# An antibody Fv against a bacterial mRNA interferase

The surface of mRNA interferase covered by this antibody is built from strands and flanking loops, with hydrophobic side chains lying among charged ones. All structures and binding effects described here are computed rather than measured.

Target: MPLEISKFSIFIADLGETLGTEPGKIRPVVVIQTDLLNDAHPSTIVCPLTTNILPKGQPIRVRVSPSRSSGLRQDSEVMVDQIRTIDNRRFLRRIGRLTRGQKERLARAVHLLVCE

Starting Fv: VH: EVQLQQSGPELVQPGASVKISCKTSGYTFTSNLMHWVKQSHGKSLEWIGGINIYTGEASYKQSFKDKATLTVDKSSSTAYMELNSLTSEDSAVYYCATPGFNYWGQGTLVTVSA VL: DILLTQSPAILSVSPGERVSFSCRASQSVDQRLHWFQQRINGSPRLLIEYASFLLSGIPSRFSGSGSGTDFTLTINSVESEDIADYYCQQSKSKSPTFGSGTKLEIK

Folding the sequences together gives this model.
Amino acid sequence: MPLEISKFSIFIADLGETLGTEPGKIRPVVVIQTDLLNDAHPSTIVCPLTTNILPKGQPIRVRVSPSRSSGLRQDSEVMVDQIRTIDNRRFLRRIGRLTRGQKERLARAVHLLVCE
Amino acid sequence: EVQLQQSGPELVQPGASVKISCKTSGYTFTSNLMHWVKQSHGKSLEWIGGINIYTGEASYKQSFKDKATLTVDKSSSTAYMELNSLTSEDSAVYYCATPGFNYWGQGTLVTVSA
Amino acid sequence: DILLTQSPAILSVSPGERVSFSCRASQSVDQRLHWFQQRINGSPRLLIEYASFLLSGIPSRFSGSGSGTDFTLTINSVESEDIADYYCQQSKSKSPTFGSGTKLEIK
């Protein structure tokens, strides 16, 4: 089966070596790229997830709890300030997707960080 | 549902050849690689090689390069492994498996009688 | 080839106990280490990919950890259905290799 890359899906991806403050290694990422590009474009815009949970109220973080829908087994946060494009070959496996509320919070966080 | 159905057990004489089949169902060619793995009795798993089911291109572990030949019939979604010049050291269960080893065939027992 | 050494060869525990399986690689495989279960007369079954990511349908009592050369598979409360051989496998190199295995027995 080809990987179906869709907005707000969560994948395990190989981000390569860690460089300074840039997260690397194999970790979950969430797709934030528009589905208008996802079948044709060879790269995809994502935000990595981390289990290093920051204090509440951080506008650059979106909490994602363990669940069947997310596919996560530990509490995690989407690192919106670590937004990046990765080559589609870096995706390893789809594990889930965000809930409606998480999608809304993530969209607002991306808008705040990038568009305002 | 992905299924890998292997051919049945083989009892063969030393020096003979055997051809094992692995028929796939529920599996699309967009996941193109089929692995072959040997497991001798009481021993661990040993990768033999893999074949791209779409292109027919095969690669082998060096120790199996002269022992195994991997082929594919795309029209029947069937991969094959032929083992030549059999000896008692080739007696084992042989598995086919999908990329990432997510799905495995049921195994084919090959017994080389001395 | 990257050699994977599993220890111990046999683990014998009581139901409900916590058990850990060790896998050590001869060189770093980063996170590209995977765990399999093989019950008697069965085919291998993938449990964990990339050191710590459980496959769908695998009970939550299974977990994996590690990176580089040292890896651990843990069952936090062993059940009778867990009687099996357990193998690690690396995908860092083009030629995958498997560990020697650890047999889990229930007392």
């Amino acid at each position: 089966m080809p990987l179906e890359i869709s907005k707000f899906s969560i994948f395990i991806a190989d981000l390569g070596e860690t460089l300074g403050t840039e997260p690397g290694k194999i970790r979950p990422v969430v797709v934030i790229q528009t589905d208008l590009l996802n079948d044709a474009h060879p790269s995809t815009i994502v935000c990595p997830l981390t289990t290093n949970i920051l204090p509440k109220g951080q506008p650059i973080r979106v909490r994602v709890s363990p669940s069947r829908s997310s596919g996560l087994r530990q509490d995690s946060e989407v690192m919106v300030d670590q937004i990046r494009t990765i080559d589609n070959r870096r995706f390893l496996r789809r594990i889930g997707r965000l809930t409606r509320g998480q999608k809304e919070r993530l969209a607002r966080a991306v808008h705040l960080l990038v568009c305002e | 549902e992905v299924q890998l159905q292997q051919s049945g057990p083989e009892l063969v004489q030393p020096g003979a050849s055997v051809k094992i089949s692995c028929k796939t169902s529920g599996y699309t060619f967009t996941s193109n690689l089929m692995h072959w793995v040997k497991q001798s009795h009481g021993k661990s798993l040993e990768w033999i090689g893999g074949i791209n089911i779409y292109t027919g291109e095969a690669s082998y572990k060096q120790s199996f390069k002269d022992k195994a030949t991997l082929t594919v019939d795309k029209s029947s979604s069937t991969a094959y492994m032929e083992l030549n010049s059999l000896t008692s050291e080739d007696s084992a269960v042989y598995y086919c498996a999908t990329p990432g080893f997510n799905y495995w065939g049921q195994g084919t027992l090959v017994t080389v009688s001395a | 080839d990257i050699l994977l050494t599993q220890s111990p060869a046999i683990l014998s525990v009581s139901p409900g106990e916590r058990v850990s399986f060790s896998c050590r690689a001869s060189q770093s495989v980063d996170q590209r280490l995977h765990w399999f279960q093989q019950r008697i007369n069965g085919s291998p079954r993938l449990l964990i990919e990339y050191a710590s990511f459980l496959l769908s349908g695998i009970p939550s009592r299974f977990s994996g950890s590690g990176s580089g050369t040292d890896f651990t598979l843990t069952i936090n409360s062993v059940e009778s259905e867990d009687i099996a051989d357990y193998y690690c496998q690396q995908s860092k190199s083009k030629s995958p290799t498997f560990g020697s295995g650890t047999k889990l027995e229930i007392k």

Antibody residues carry the prefix H: (heavy chain) or L: (light chain) and are numbered sequentially along each chain. Unprefixed residues belong to the target. Each trial modifies the current lead, initially the starting Fv, and is compared with it.

## Trial 1

H:T30A, L:Q31H and L:L54V together rank worse. In the current lead, H:T30 rests on P2, L:Q31 hydrogen-bonds to the I26 backbone, and L:L54 lies against R73. The variant has no reliable pose, so the loss cannot be traced to any one of these.

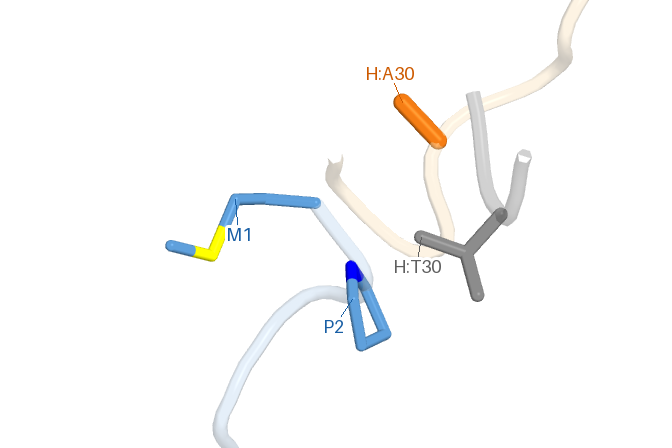
H:T30A near M1 and P2, with the old side chain gray, the new one orange and target residues blue. Here and below, any dashes link polar atoms that lie close in one sampled model; the discussion ignores those that don't recur across predictions.

## Trial 2

With H:T30N, L:L54G and L:S56W, the modelled interaction gets stronger. L:S56 in CDR-L2 has no stable partner, whereas the tryptophan spreads across loop residues P66, S67, R68 and G71. H:N30 only grazes E4, and L:G54 scarcely reaches R73. The pose shifts, bringing framework residue L:E49 against I12 and letting the backbones of L:P59 and L:F62 hydrogen-bond to R73. The broad indole is a plausible contributor, though it is not tested alone. All three mutations are kept.

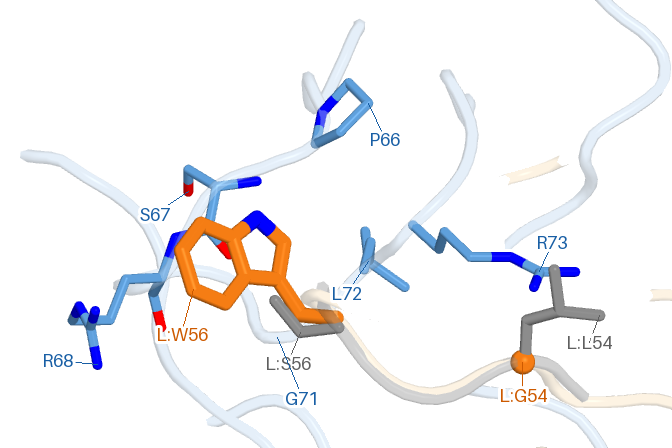
L:S56W and L:L54G beside P66, S67, R68, G71 and R73.

## Trial 3

H:F29Y is predicted to be harmless but brings no gain. The tyrosine in CDR-H1 leans on R94, where phenylalanine has no persistent contact, so an added contact need not improve a design. The current lead stands.

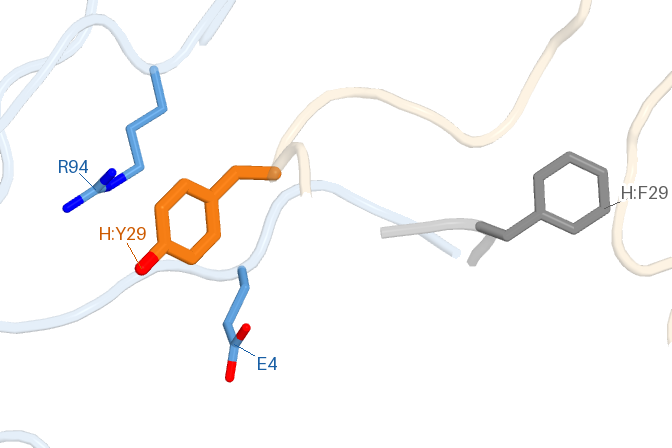
H:F29Y with E4 and R94.

## Trial 4

The combination of H:S31M, H:N32W and L:F53W is strongly disfavored by the calculation. The original heavy-chain residues merely brush M1, while L:F53 in CDR-L2 nestles against I12, P28, L72 and I95. All three replacements are larger, so crowding is possible, but no dependable pose emerges to show it.

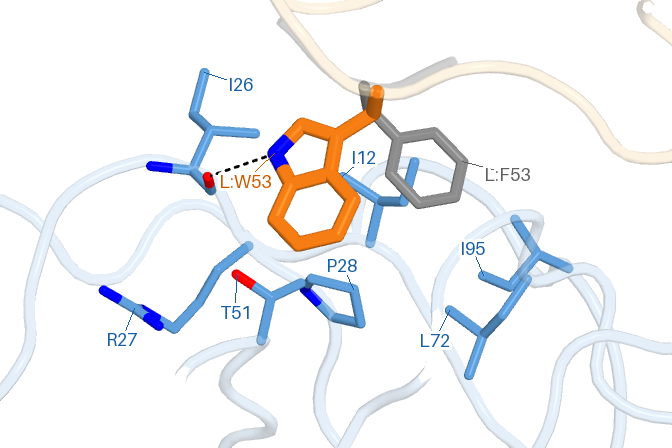
L:F53W among I12, I26, P28, L72 and I95.

## Trial 5

L:Y50H is predicted to impair binding. The CDR-L2 tyrosine covers I12, I26 and L92, a hydrophobic patch on the strands. Histidine keeps I26 and L92 but loses I12, as does neighboring L:E49, and a new contact between H:N30 and L3 does not compensate. A smaller, more polar ring probably covers this patch less well.

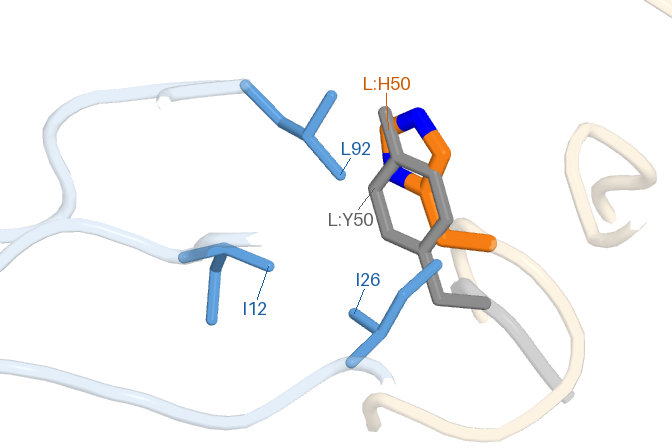
L:Y50H against I12, I26 and L92.

## Trial 6

A variant carrying L:R32N, L:L55D and L:W56D ranks far worse. It gives up the arginine that pairs with D14 and the tryptophan on the P66–G71 loop, along with a leucine lightly touching R73 and R93. Its placement is uncertain, but the nearby arginines evidently do not guarantee a benefit from added acids.

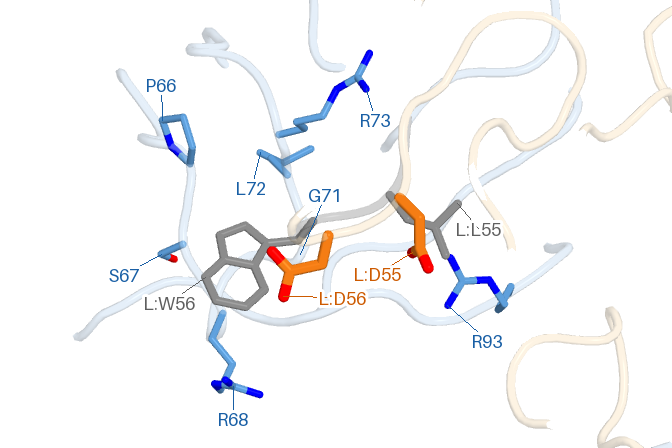
L:W56D and L:L55D near P66, S67, R68, G71, R73 and R93.

## Trial 7

L:R32Y is predicted to improve binding. The CDR-L1 arginine forms a salt bridge with D14. Tyrosine retains that partner through a hydrogen bond and also lays its ring on I26 and L92. It seems to suit the boundary between a charged residue and a hydrophobic patch by serving both. The mutation joins the current lead.

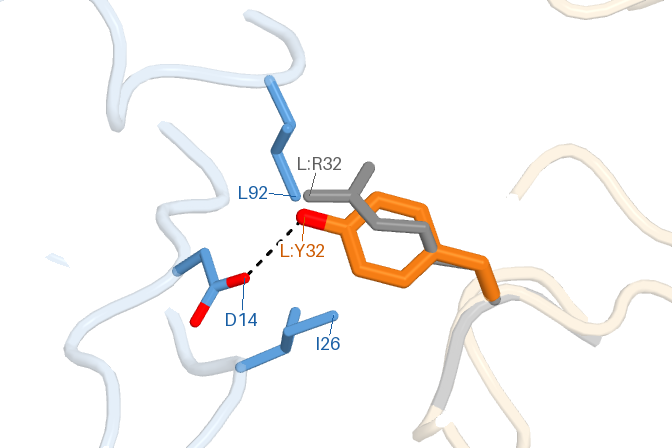
L:R32Y with D14, I26 and L92.

## Trial 8

After H:F29L, L:E49R and L:Y50N, the modelled interaction is much weaker. In the current lead, H:F29 touches E4 and R94, L:E49 forms a salt bridge with R93, and L:Y50 covers the hydrophobic patch. Charge repulsion at R93 and lost packing are both reasonable suspects, although the variant cannot be placed with confidence.

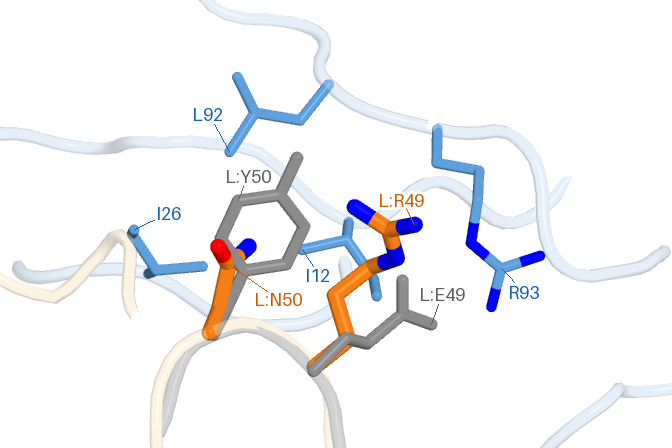
L:E49R and L:Y50N near I12, I26, L92 and R93.

## Trial 9

H:N32R, L:Y50H and L:G54P rank far worse as a set, and yield no convincing pose. The histidine is already unfavorable alone. The other mutations replace residues that hardly reach M1 and R73, so contacts do not explain the larger drop, though proline could constrain the CDR-L2 backbone.

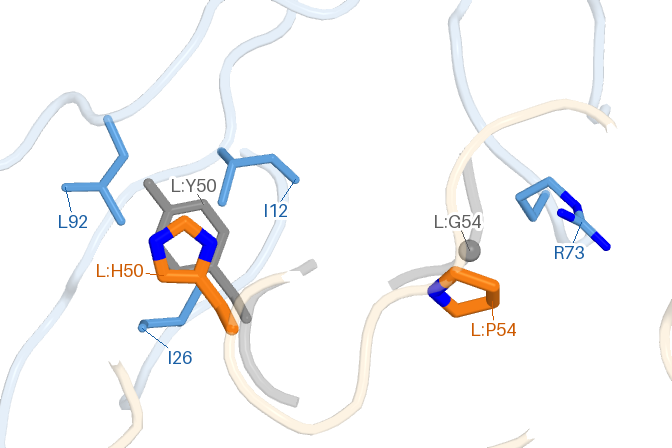
L:Y50H and L:G54P with I12, I26, R73 and L92.

## Trial 10

The calculation strongly favors H:F29Y, H:Y54N and L:F53I together. L:I53 keeps I12 and I26 while releasing the phenylalanine's contacts with R27 and P28. H:Y29 stays on R94 but leaves E4, and position H:54 in CDR-H2 has no lasting contact before or after.

Elsewhere, H:Y27 gains a hydrogen bond to E4, and H:N30 settles against R93 and hydrogen-bonds to the R94 backbone, while a backbone bond from L:I58 to R73 disappears. The compact isoleucine may let the heavy chain seat better, but the credit cannot be divided. All three mutations are carried forward.

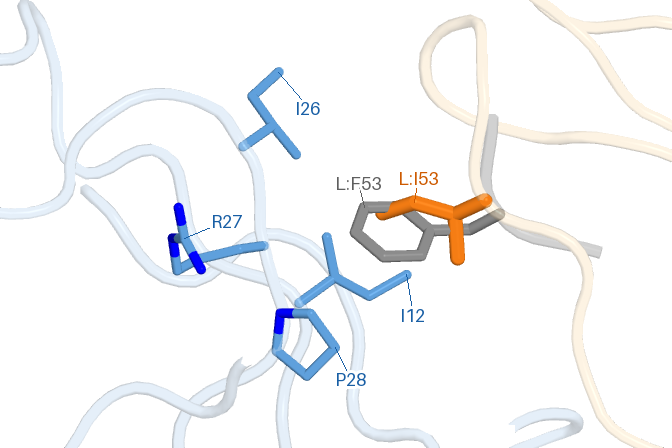
L:F53I with I12, I26, R27 and P28.

## Trial 11

Combining H:Y29P, H:N32D and L:Y50N is predicted to be harmful. L:N50 holds only I26, giving up I12 and L92. H:P29 leaves R94 and just skims M1, which H:D32 no longer touches. The contacts of H:Y27 with E4 and of H:N30 with R93 and R94 also vanish, so both chains appear to lose their grip.

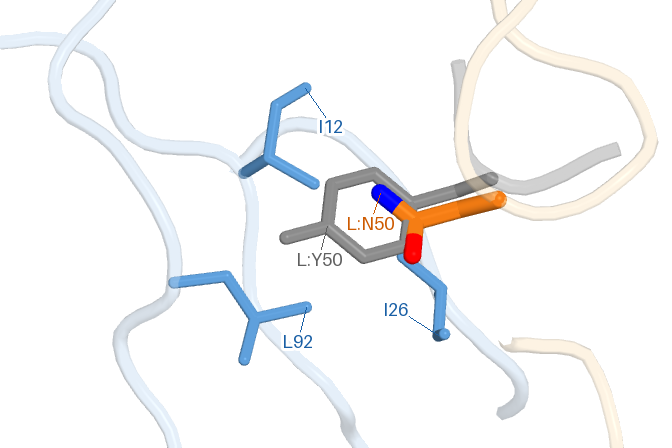
L:Y50N beside I12, I26 and L92.

## Trial 12

The modelled interaction weakens with H:Y29W, H:S31N and L:W56N. L:N56 hydrogen-bonds to the backbones of S67 and L72 and still touches G71, but lacks the tryptophan's packing on P66, S67 and R68. Neither new heavy-chain residue holds a steady contact, and H:Y27 and H:N30 again lose their partners. The new hydrogen bonds apparently do not offset these losses.

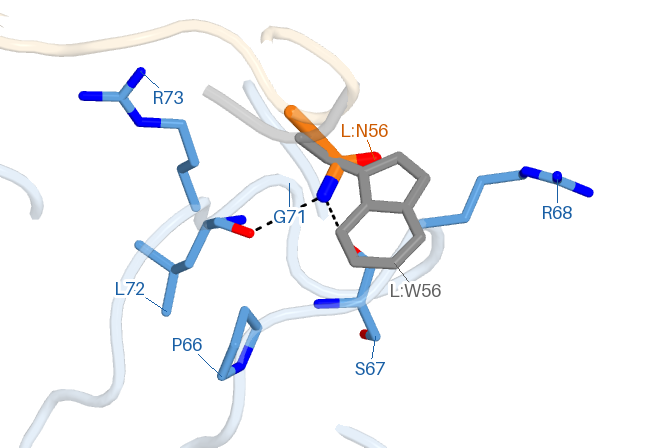
L:W56N along P66, S67, R68, G71 and L72.

## Trial 13

On its own, L:Y50D ranks far worse, leaving no trustworthy pose. It replaces the ring on I12, I26 and L92 with a short, charged side chain that is costly to bury. As with histidine, the likely problem is poor coverage of a hydrophobic surface.

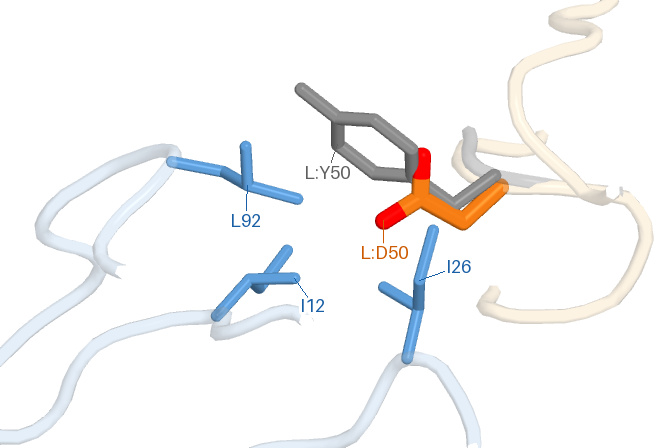
L:Y50D near I12, I26 and L92.

## Trial 14

H:N30K, H:N32L and L:Y32F are jointly disfavored by the calculation. L:F32 preserves packing on I26 and L92 but has no hydroxyl for D14. H:K30 loses the asparagine's hold on L3, R93 and R94, perhaps repelled by the arginines. H:L32 finds no stable partner, and H:Y27 lets go of E4. Either chain could account for the decline.

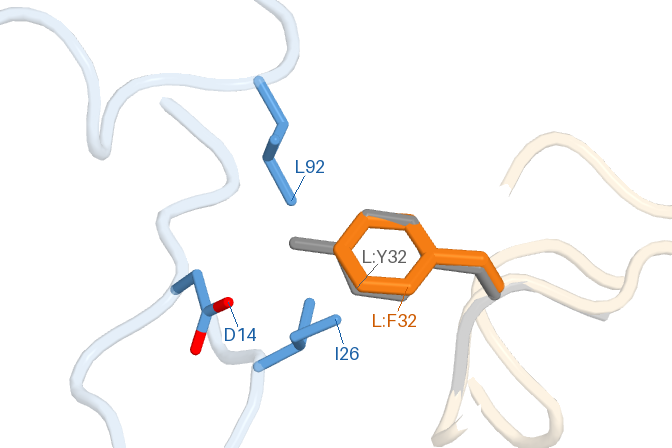
L:Y32F with D14, I26 and L92.

## Trial 15

L:Y32F, L:G54I and L:L55Y are predicted to impair binding severely. The hydroxyl that bonds to D14 is again removed, while bulk is added at L:G54, near R73, and at L:L55, which now rests on I95. CDR-L2 may be overcrowded, but the pose is too uncertain to tell.

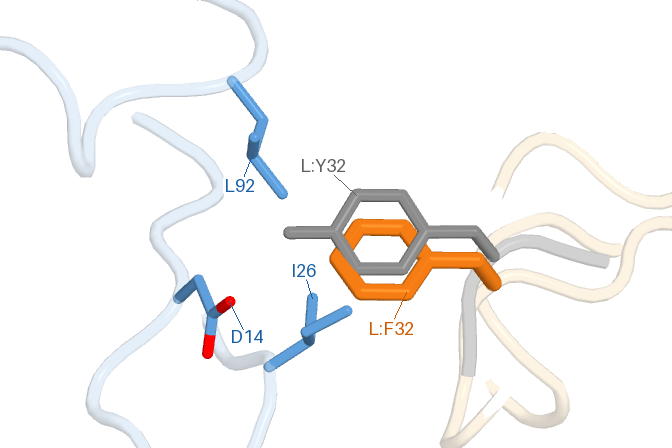
L:Y32F shown beside D14, I26 and L92.

## Trial 16

L:L55W alone makes the modelled interaction much weaker. Leucine sits on I95, whereas tryptophan lies against R93 instead. H:N102 loses its packing on R93, L:W56 its backbone hydrogen bond with G71, and H:Y27 its bond to E4. The indole seems too large for this site and disturbs both chains.

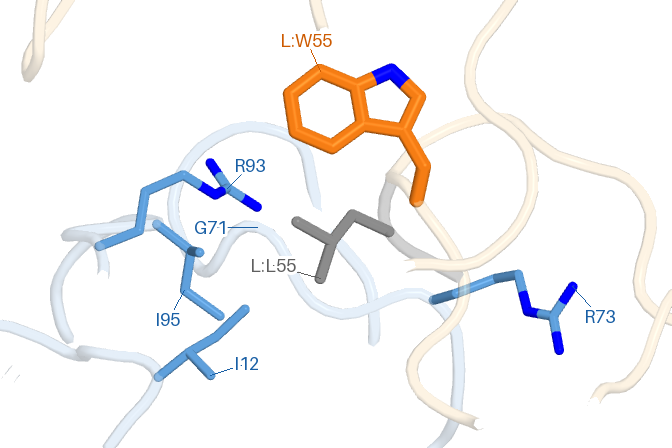
L:L55W among I12, G71, R73, R93 and I95.

## Trial 17

H:N102D ranks about the same. The CDR-H3 aspartate keeps the asparagine's packing on R93 and adds a salt bridge, but the bond between H:Y27 and E4 is lost. The changes may cancel, or R93, already paired with L:E49, may gain little from another acid. The mutation is not retained.

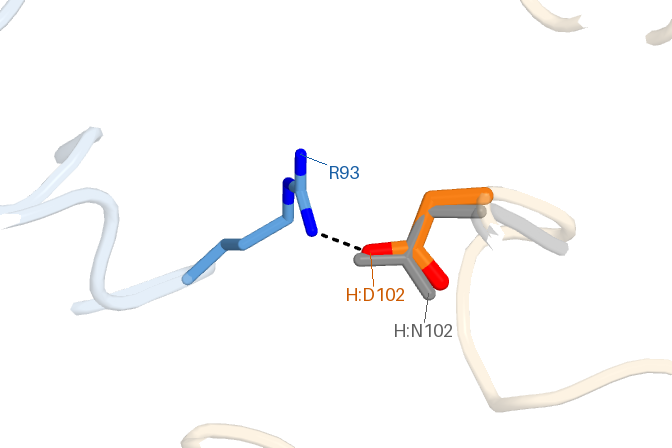
H:N102D next to R93.

## What this target wants from a binder

The best design comes from trial 10. It carries H:F29Y, H:T30N, H:Y54N, L:R32Y, L:F53I, L:L54G and L:S56W, ranks far better than the start, and has a confidently predicted interface.

Final Fv: VH: EVQLQQSGPELVQPGASVKISCKTSGYTYNSNLMHWVKQSHGKSLEWIGGININTGEASYKQSFKDKATLTVDKSSSTAYMELNSLTSEDSAVYYCATPGFNYWGQGTLVTVSA VL: DILLTQSPAILSVSPGERVSFSCRASQSVDQYLHWFQQRINGSPRLLIEYASIGLWGIPSRFSGSGSGTDFTLTINSVESEDIADYYCQQSKSKSPTFGSGTKLEIK

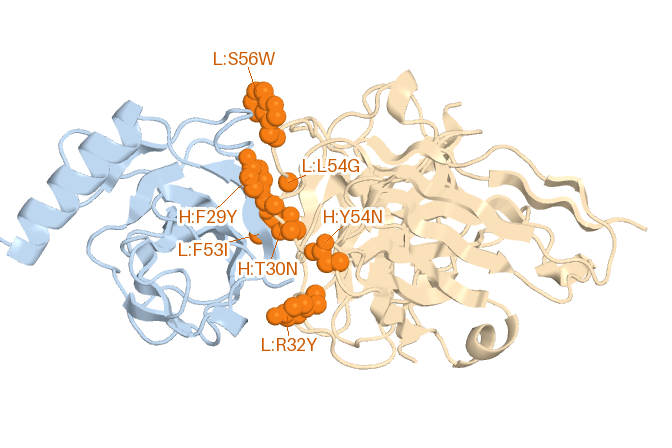
The final complex, with the target pale blue, the binder pale orange and side chains that differ from the start as orange spheres.

The predictions favor hydrophobic cover over I12, I26 and L92. Single mutations support tyrosine at L:50 and at L:32, where it also hydrogen-bonds to D14, and leucine rather than tryptophan at L:55, against I95. A compact aliphatic residue at L:53 and a broad aromatic at L:56, on the P66–G71 loop, are favored as parts of combinations.

Around this core, the favored design pairs L:E49 with R93 and has L:Q31 and H:N30 hydrogen-bond to the backbones of I26 and R94. H:Y27 bonds to E4, H:Y29 rests on R94, and the light-chain framework backbone engages R73. Position H:102 accepts either asparagine or aspartate.

The calculations argue against smaller polar or charged residues at L:50 and extra bulk at L:55. With less certainty, they also discourage tryptophan at L:53, small polar residues at L:56, loss of the L:Y32 hydroxyl, and positive charge at L:49 or H:30, facing the target's arginines.